Substitutions in a minibinder against a cyanobacterial DUF86 protein

The target was a DUF86 domain-containing protein from Cyanobacteriota. Its site was a surface of helices and adjoining loops, mostly in the C-terminal half of the chain, with both hydrophobic and polar side chains.

Target sequence: MSSSRSEQARIQDILNSITSIQKHVANLDFDDFCGNETIQKAVLYDLIVIGEPAKNISSETQAKANIPWHLMGDMRNIMAHEYFQVNLKITWSTIQNNLPTVIEPLEKLLRNLR

Starting binder, 94 residues: DENVEAVIKFKENGVPKVIVFRKDGTVKIYEEDEEEPEEPFPKGMILMTLYNIVKEAGVDLKDLEEMVKVFMDEGFEEDAARQLAKKLIEEVNE

Predicted starting complex, target first:
């Protein structure tokens, strides 16, 4: 089933979801984020979309980018319980400090797979 | 009715805290003297933070002893630093 085109689409989905998160919070500080449940839910959804495709990238393709693929996949696990009563401080730190670090490696990976 | 996989106790700025890794892929982090929170969160959020600390230090994720030193420099006691480093290594290779 897996093909180079399919994996390219999954990587693009990850990038789009990270970009979506960045857009949702671009003009917010932490207090703004905590007061906006609609944005919180949108961010949580995007985090799931990041994790799901990450688990479906082949080991060969994963080896071409030095990012924590398995840890990204681990981010979707909480949604399997249908409640995401989120520690907002840790969520905010993840989107501000951790997710941006994978953007450039993923963009380079996409260019190399084309 | 906890599905506890691992419990790591540590101090952050002198405050005793605990990290509880759960078998369903979630974690809880809280001050040891406070009530345990009801809401866990994805372990990936914490593990990516630890991963970036190691990466920023220029340490290979295969070098357990160097990772322990990095986490001790962040303020973790050796036992906690070692448990976190082992957990991160396990999770990165899954």
């Amino acid at each position: 089933m897996s093909s180079s085109r399919s994996e390219q689409a999954r990587i693009q989905d990850i990038l789009n979801s990270i970009t979506s998160i960045q857009k949702h919070v671009a003009n917010l500080d932490f207090d703004d984020f905590c007061g906006n449940e609609t944005i919180q839910k949108a961010v949580l959804y995007d985090l799931i979309v990041i994790g799901e495709p990450a688990k479906n990238i082949s080991s060969e393709t994963q080896a071409k980018a030095n990012i924590p693929w398995h840890l990204m996949g681990d981010m979707r696990n909480i949604m399997a319980h249908e409640y995401f009563q989120v520690n907002l401080k840790i969520t905010w730190s993840t989107i501000q400090n951790n997710l941006p670090t994978v953007i450039e490696p993923l963009e380079k990976l996409l260019r190399n797979l084309r | 009715d906890e599905n506890v996989e691992a419990v790591i106790k540590f101090k952050e700025n002198g405050v005793p805290k605990v990290i509880v890794f759960r078998k369903d892929g979630t974690v809880k982090i809280y001050e040891e003297d406070e009530e345990e929170p009801e809401e866990p969160f994805p372990k990936g959020m914490i593990l990516m933070t630890l991963y970036n600390i190691v990466k920023e230090a220029g340490v290979d994720l295969k070098d357990l002893e160097e990772m322990v030193k990095v986490f001790m420099d962040e303020g973790f006691e050796e036992d906690a630093a070692r448990q976190l480093a082992k957990k991160l290594i396990e999770e990165v290779n899954e």

All structures and outcomes here were computed, and no affinity was measured. Each variant was made from and compared with the baseline, meaning the best design up to that point.

M45I/L88I, in the binder's first and third helices, scored below the starting design. Both substitutions introduced a beta-branched side chain, which generally suits a helix less well than methionine or leucine. Neither design could be placed reliably on the target, so no contacts explained the difference.

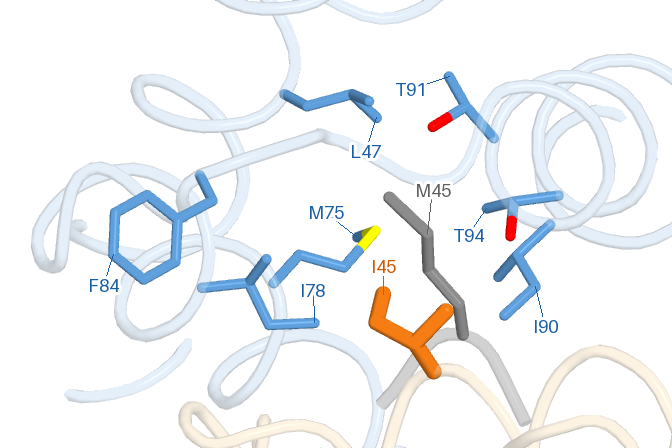
Binder M45I near target M75, I90, T91 and T94, with the old side chain gray, the new one orange and target residues blue. Only one of the repeated predictions is pictured each time, with dashes for its possible hydrogen bonds; the text follows the consensus of the predictions, so the two can differ.

With Y51A, computed binding went down. The substitution cut a large aromatic side chain on the binder's first helix back to a methyl group. Lost packing surface was a possible cause, but the binding geometry remained uncertain.

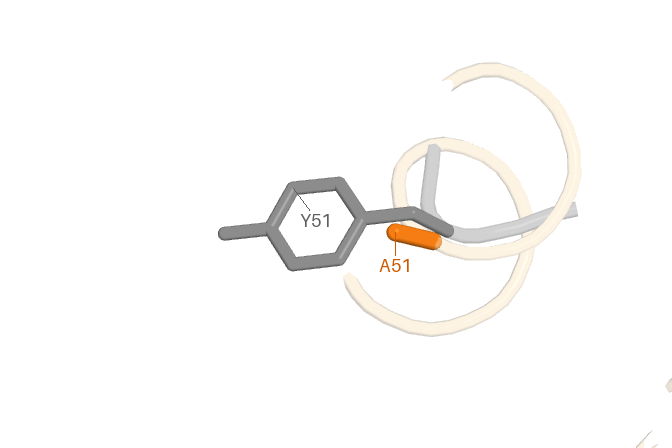
Binder Y51A, with the old binder laid onto the new pose and no target residue close enough to draw.

Y51R was less likely to bind than the baseline, by the model. Arginine kept a long side chain but was flexible and charged. There was again no dependable pose, though the result suggested that size alone could not replace the ring.

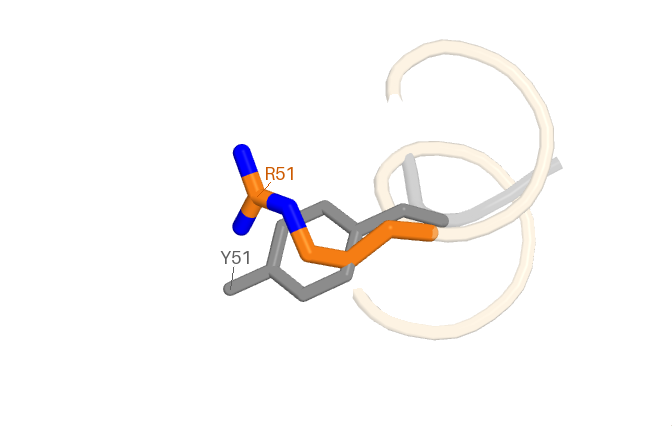
Binder Y51R, with the old binder overlaid on the new pose and no target residue within drawing range.

P42F/N93T scored below the baseline. It exchanged a rigid proline in a binder loop for a bulky ring and put threonine in the third helix. With neither complex well defined, the loss could not be traced to either position.

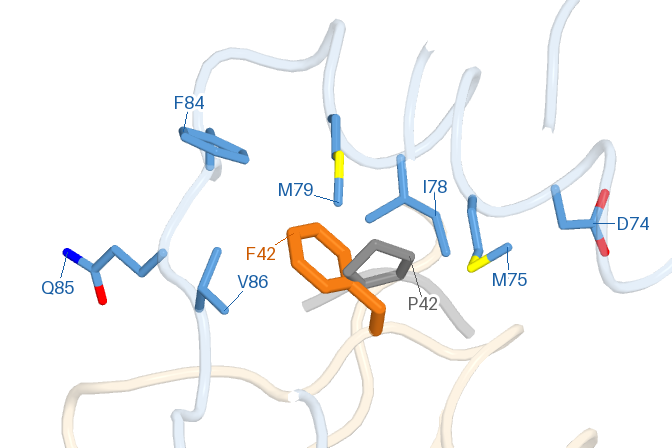
Binder P42F with target residues including M75, I78, F84 and V86.

Computed binding went up with I46Y/T49Q, both in the binder's first helix, and this variant became the baseline. The binder now took a well-defined position, in which Q49 hydrogen-bonded to target S93 while Y46 had no consistent partner. Glutamine reaches farther than threonine, which may have helped it meet the serine hydroxyl, but the two substitutions were never tested apart.

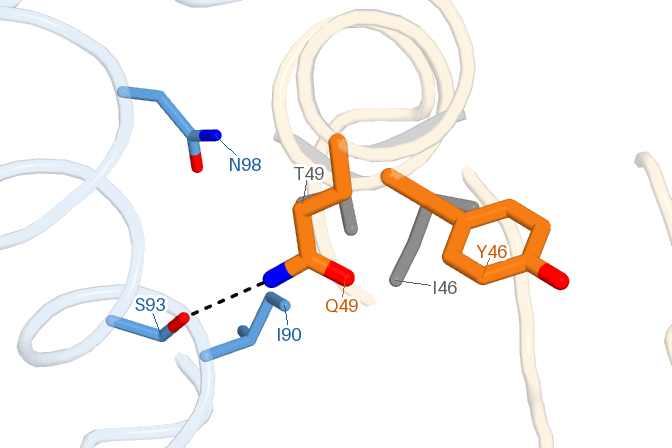
Binder I46Y/T49Q with target I90, S93 and N98.

The model rated N52L/K55S less likely to bind. In the baseline's first helix, N52 had grazed target N97, N98 and T101, and K55 had hydrogen-bonded to the backbone of target N66. The variant had no reliable placement. Serine may have been too short to make that bond, or leucine a poor fit beside those residues.

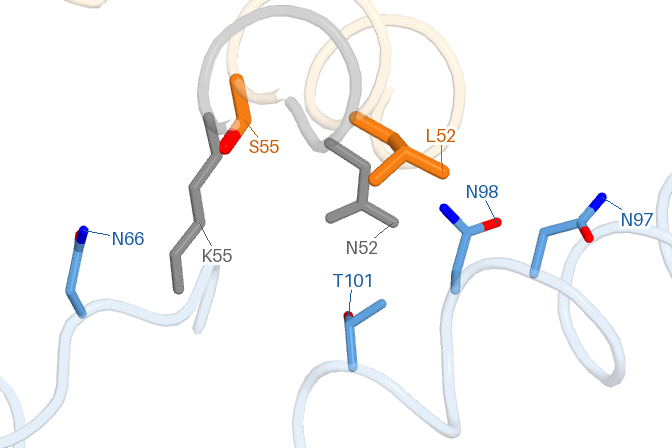
Binder N52L/K55S with target N66, N97, N98 and T101.

L88Y scored below the baseline. Binder L88, in the third helix, had made only slight contact with target L71, yet the pose became uncertain with tyrosine there. So small a contact hardly explained the loss, and the larger ring may instead have disturbed the binder's own packing.

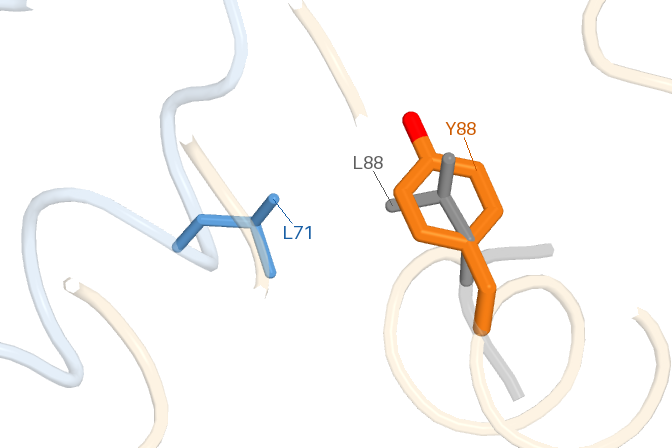
Binder L88Y beside target L71.

E39N/E94A left computed binding about the same and was not kept. Binder loop residue E39 had rested against target Q85, whereas N39 only brushed target Y83. At the binder's C-terminus, A94 packed against target H70, which E94 had scarcely reached. The two shifts may have offset each other.

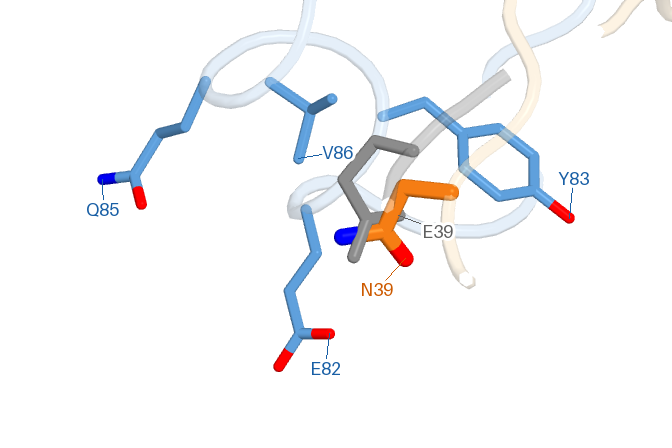
Binder E39N with target E82, Y83, Q85 and V86.

Y51V sent computed binding sharply down. Binder Y51 had lain against target P68 and hydrogen-bonded to the backbone of target N66, and with valine the model no longer settled on a pose. Aromatic rings pack well against proline, and a short, branched side chain probably could not cover that surface despite being hydrophobic.

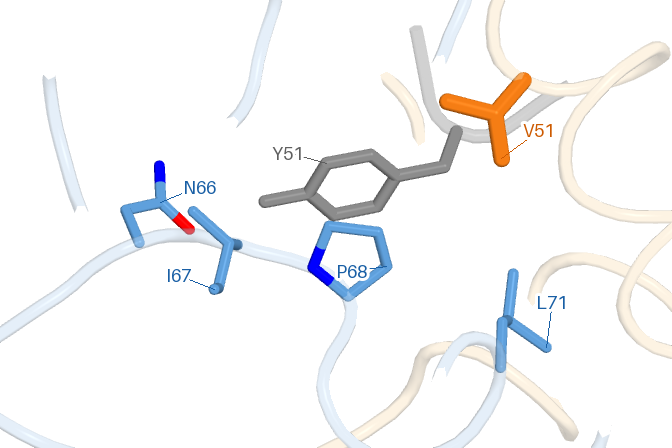
Binder Y51V with target N66, I67, P68 and L71.

F41W/Y51K was less likely to bind, by the model. Binder F41 had packed from its loop against target N87 and I90. The variant enlarged that ring and also replaced the one on target P68 with a charged chain. Either could have been responsible, and the new complex was too uncertain to distinguish them.

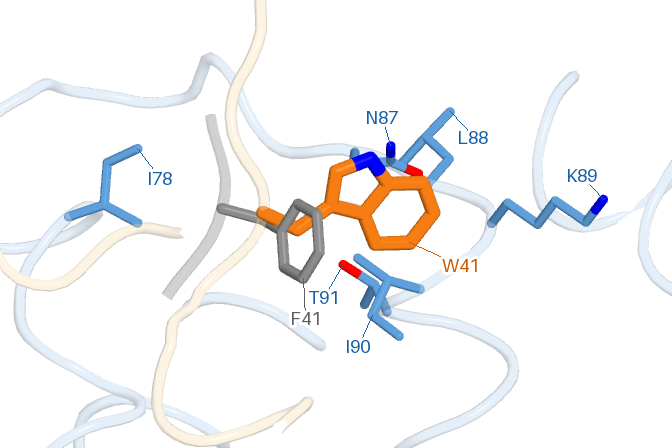
Binder F41W laid onto the earlier design's pose, with target residues including I78, N87 and I90.

G25Y/Y51F scored below the baseline. Binder G25, in the third strand, had just reached target N77, and the variant gave no trustworthy pose. Phenylalanine kept the ring at position 51 but lacked the hydroxyl that presumably bonded to target N66. Crowding from a tyrosine in place of glycine was at least as plausible a cause.

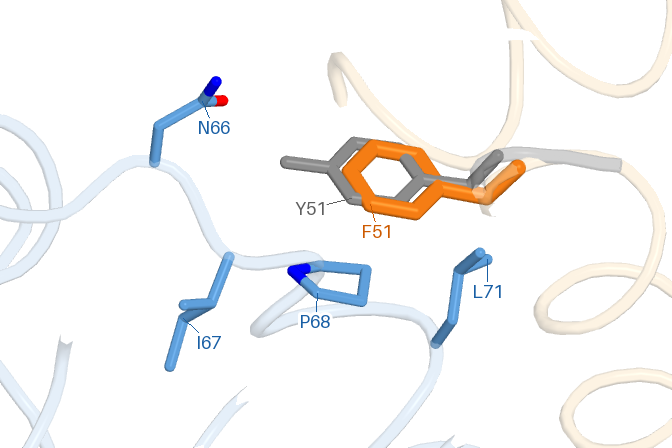
Binder Y51F with target N66, I67, P68 and L71.

P40F scored far above the baseline and was carried forward with I46Y/T49Q. The proline in this binder loop had only skimmed target Q85. F40 packed against target H81, Q85 and V86 and formed main-chain hydrogen bonds with the backbones of target Q85 and N87. The substitution probably helped in two ways, supplying a broad ring and freeing a backbone NH that proline lacks.

Other contacts shifted too. Binder D24 now packed against target H81 and made a backbone hydrogen bond to it, while binder E39 traded packing on target Q85 for a hydrogen bond to target N87. Binder P42 and K43 lost their packing against target M75 and D74, respectively.

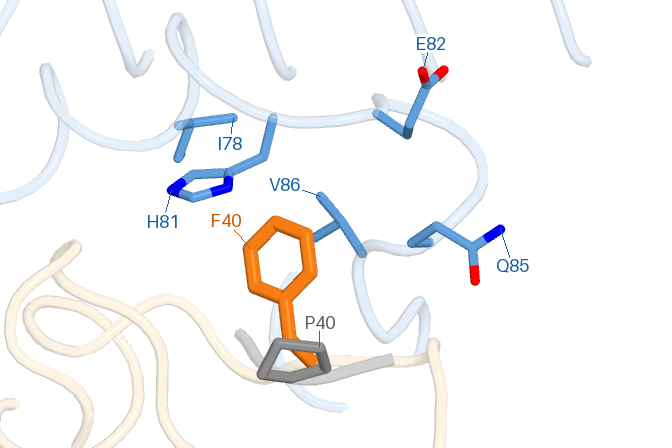
Binder P40F with target I78, H81, E82, Q85 and V86.

With F40Q, computed binding went down steeply. Glutamine preserved the backbone pairing with target Q85 and N87 but packed against target F84 in place of H81, Q85 and V86. Binder D24 lost its hydrogen bond to target H81, binder T26 its packing there, and binder E39 its bond to target N87. New packing by binder P42 and M48 did not compensate. Backbone pairing was apparently not enough without the ring.

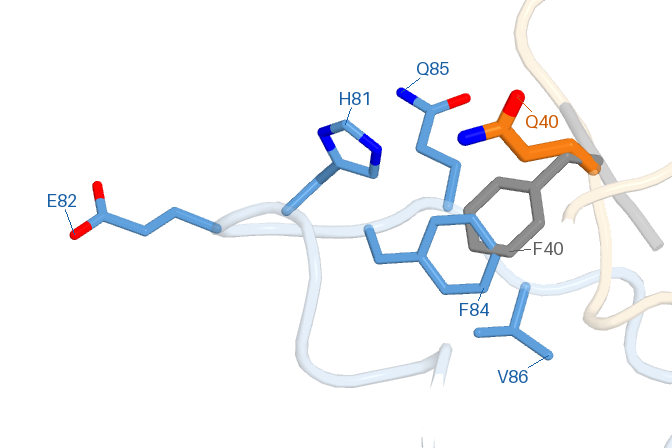
Binder F40Q with target H81, E82, F84, Q85 and V86.

Y51F/N52S scored about level with the baseline, which stayed in place. Binder F51 packed against target P68 as tyrosine had, and S52 replaced asparagine's glancing contacts with a hydrogen bond to target N98. In this baseline Y51 no longer bonded to target N66, so its hydroxyl may have been dispensable, although the serine could have masked a small cost.

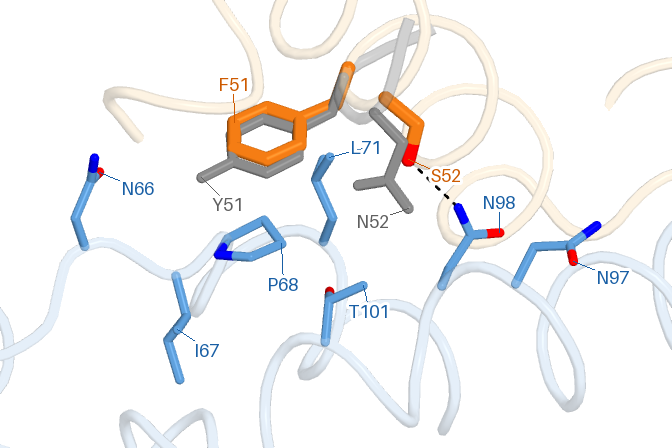
Binder Y51F/N52S with target residues including P68, L71 and N98.

F40A/L61I was much less likely to bind, by the model. Binder A40 made only faint contact with target Q85, V86 and N87, without the ring's packing or the backbone pairing. Binder D24 and T26 found new hydrogen bonds to target H81, but binder P42 and M45 lost packing against target V86 and T91, respectively. Binder loop position 61 had no regular target contact in either design, making F40A the likelier cause.

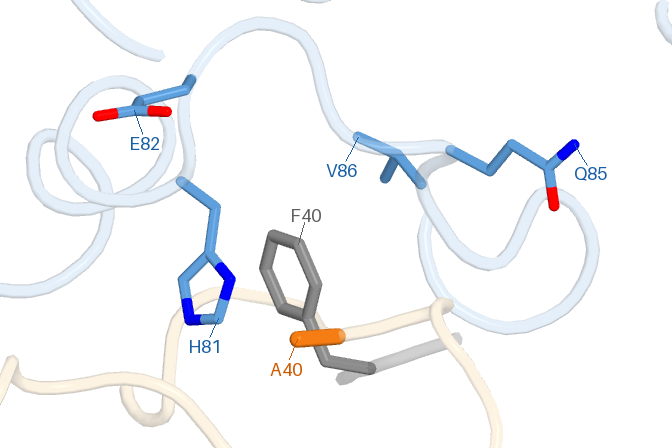
Binder F40A with target H81, E82, Q85 and V86.

E39D/L47K scored far below the baseline. Binder E39 had packed against and hydrogen-bonded to target N87, and binder L47, in the first helix, had sat against target L71. The variant could not be positioned with confidence. Aspartate shortened the reach toward N87, while lysine put a charge into a leucine-to-leucine contact, and either or both may have done the damage.

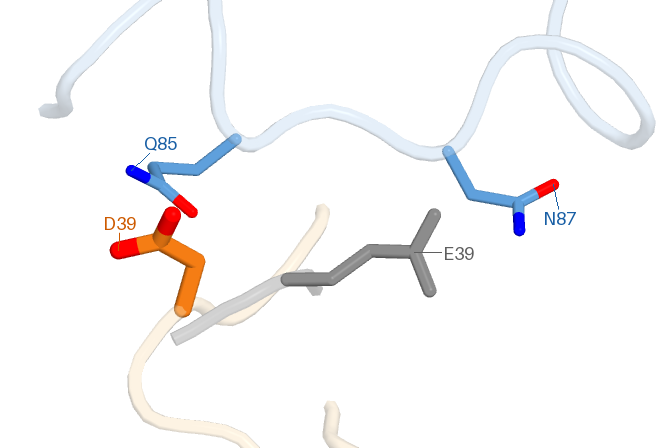
Binder E39D laid onto the earlier design's pose, with target Q85 and N87.

N52F/K55Q was more likely to bind, by the model, and became the new baseline. Where binder N52 had made only marginal contacts, F52 packed against target P68 and N98, and binder M48 also gained packing on P68. Q55 touched target N66 lightly, as K55 had by this stage. The contacts pointed to the added ring, perhaps spanning a gap that leucine and serine could not, but no variant isolated it, and leucine had been tried on an earlier baseline.

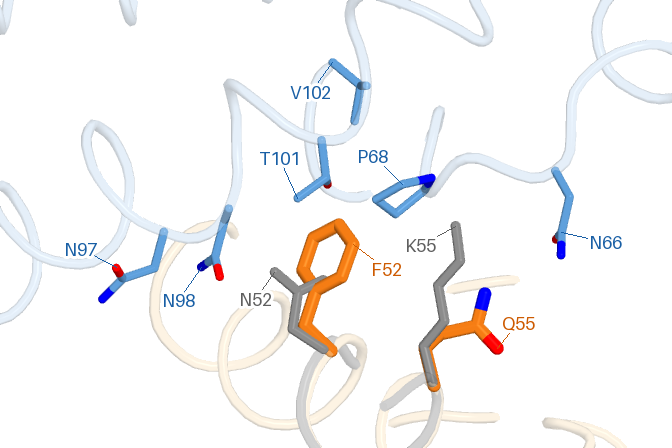
Binder N52F/K55Q with target residues including N66, P68 and N98.

Computed binding went far down with F40G. Lacking a side chain, binder G40 merely brushed target Q85, V86 and N87, and the backbone pairing disappeared. Binder D24 and T26 also lost their hold on target H81. This suggested that the ring organized neighboring contacts as well as making its own, with glycine's flexibility possibly adding to the cost.

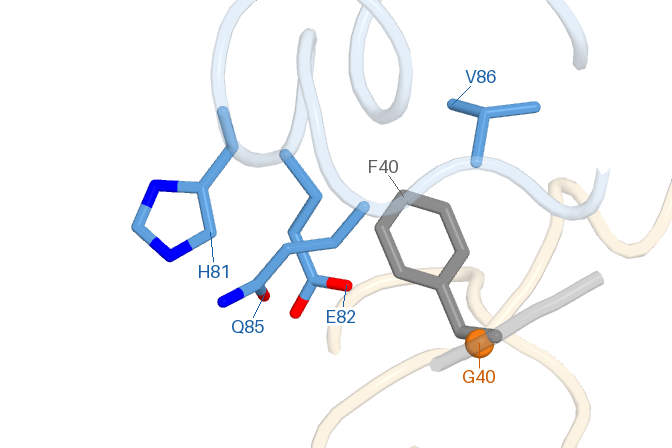
Binder F40G with target H81, E82, Q85 and V86.

E94Q scored far below the baseline. The binder's terminal E94 had made a backbone hydrogen bond to target H70, which Q94 hardly contacted. Binder D24 lost its contacts with target H81 and binder E38 its hydrogen bond to target Q85, although binder M45 gained packing against target L47. The contacts did not make clear why such a modest change spread so widely. E94A had been tolerated alongside E39N on an earlier baseline, so a general need for negative charge here did not follow.

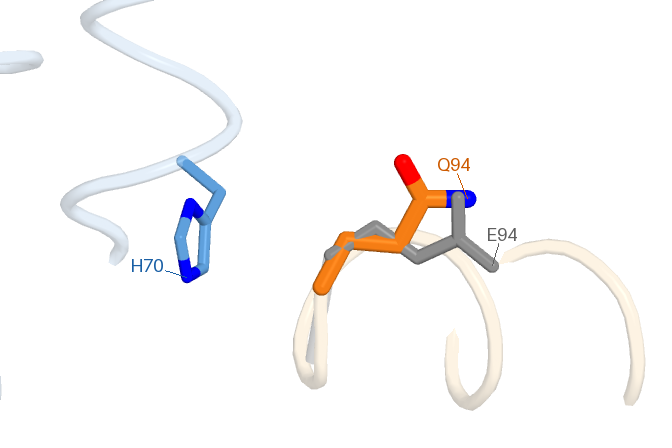
Binder E94Q beside target H70.

The best design overall carried P40F/I46Y/T49Q/N52F/K55Q. It scored far above the start and had a confidently predicted interface.

Final binder: DENVEAVIKFKENGVPKVIVFRKDGTVKIYEEDEEEPEEFFPKGMYLMQLYFIVQEAGVDLKDLEEMVKVFMDEGFEEDAARQLAKKLIEEVNE

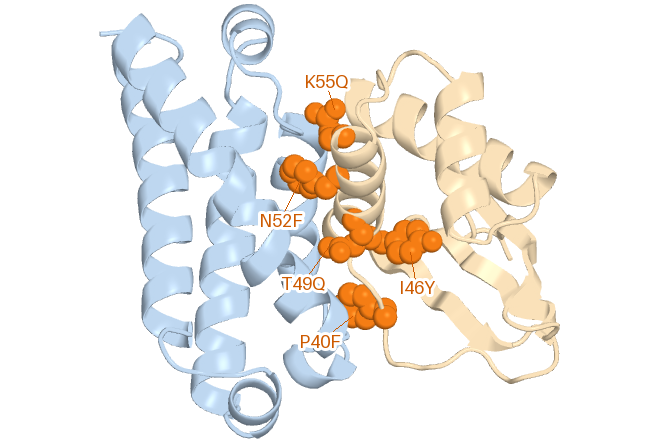
The whole final complex, with the target pale blue, the binder pale orange and the side chains that differ from the start as orange spheres.

Taken together, the predictions favored a binder that engaged this target with a loop and the helix following it. The clearest preference was for phenylalanine at binder position 40, covering target H81, Q85 and V86 while its backbone paired with the target loop. Around it, binder F41 and P42 packed against target I78, V86, N87 and I90, binder E38 and E39 hydrogen-bonded to target Q85 and N87, and binder D24 and T26 held target H81.

On the first helix, the predictions favored a largely hydrophobic face. Binder M45, Y46, L47 and M48 covered a patch including target L71, M72, M75 and I90, with aromatic rings at binder positions 51 and 52 against target P68. Binder Q49 provided a long polar side chain for target S93 and T94. Near the C-terminus, binder V92 packed against target L71, and E94 was best left in place beside target H70. Binder E91 sat near the like-charged target D74, a possible repulsion that went untested.

By the model, the main things to avoid were proline, glutamine or a small residue at binder position 40, a non-aromatic residue at 51, tyrosine at 88 and glutamine at 94. A charge at binder position 47 and extra bulk at 25, 41 or 42 also looked unfavorable, though that evidence came only from paired substitutions.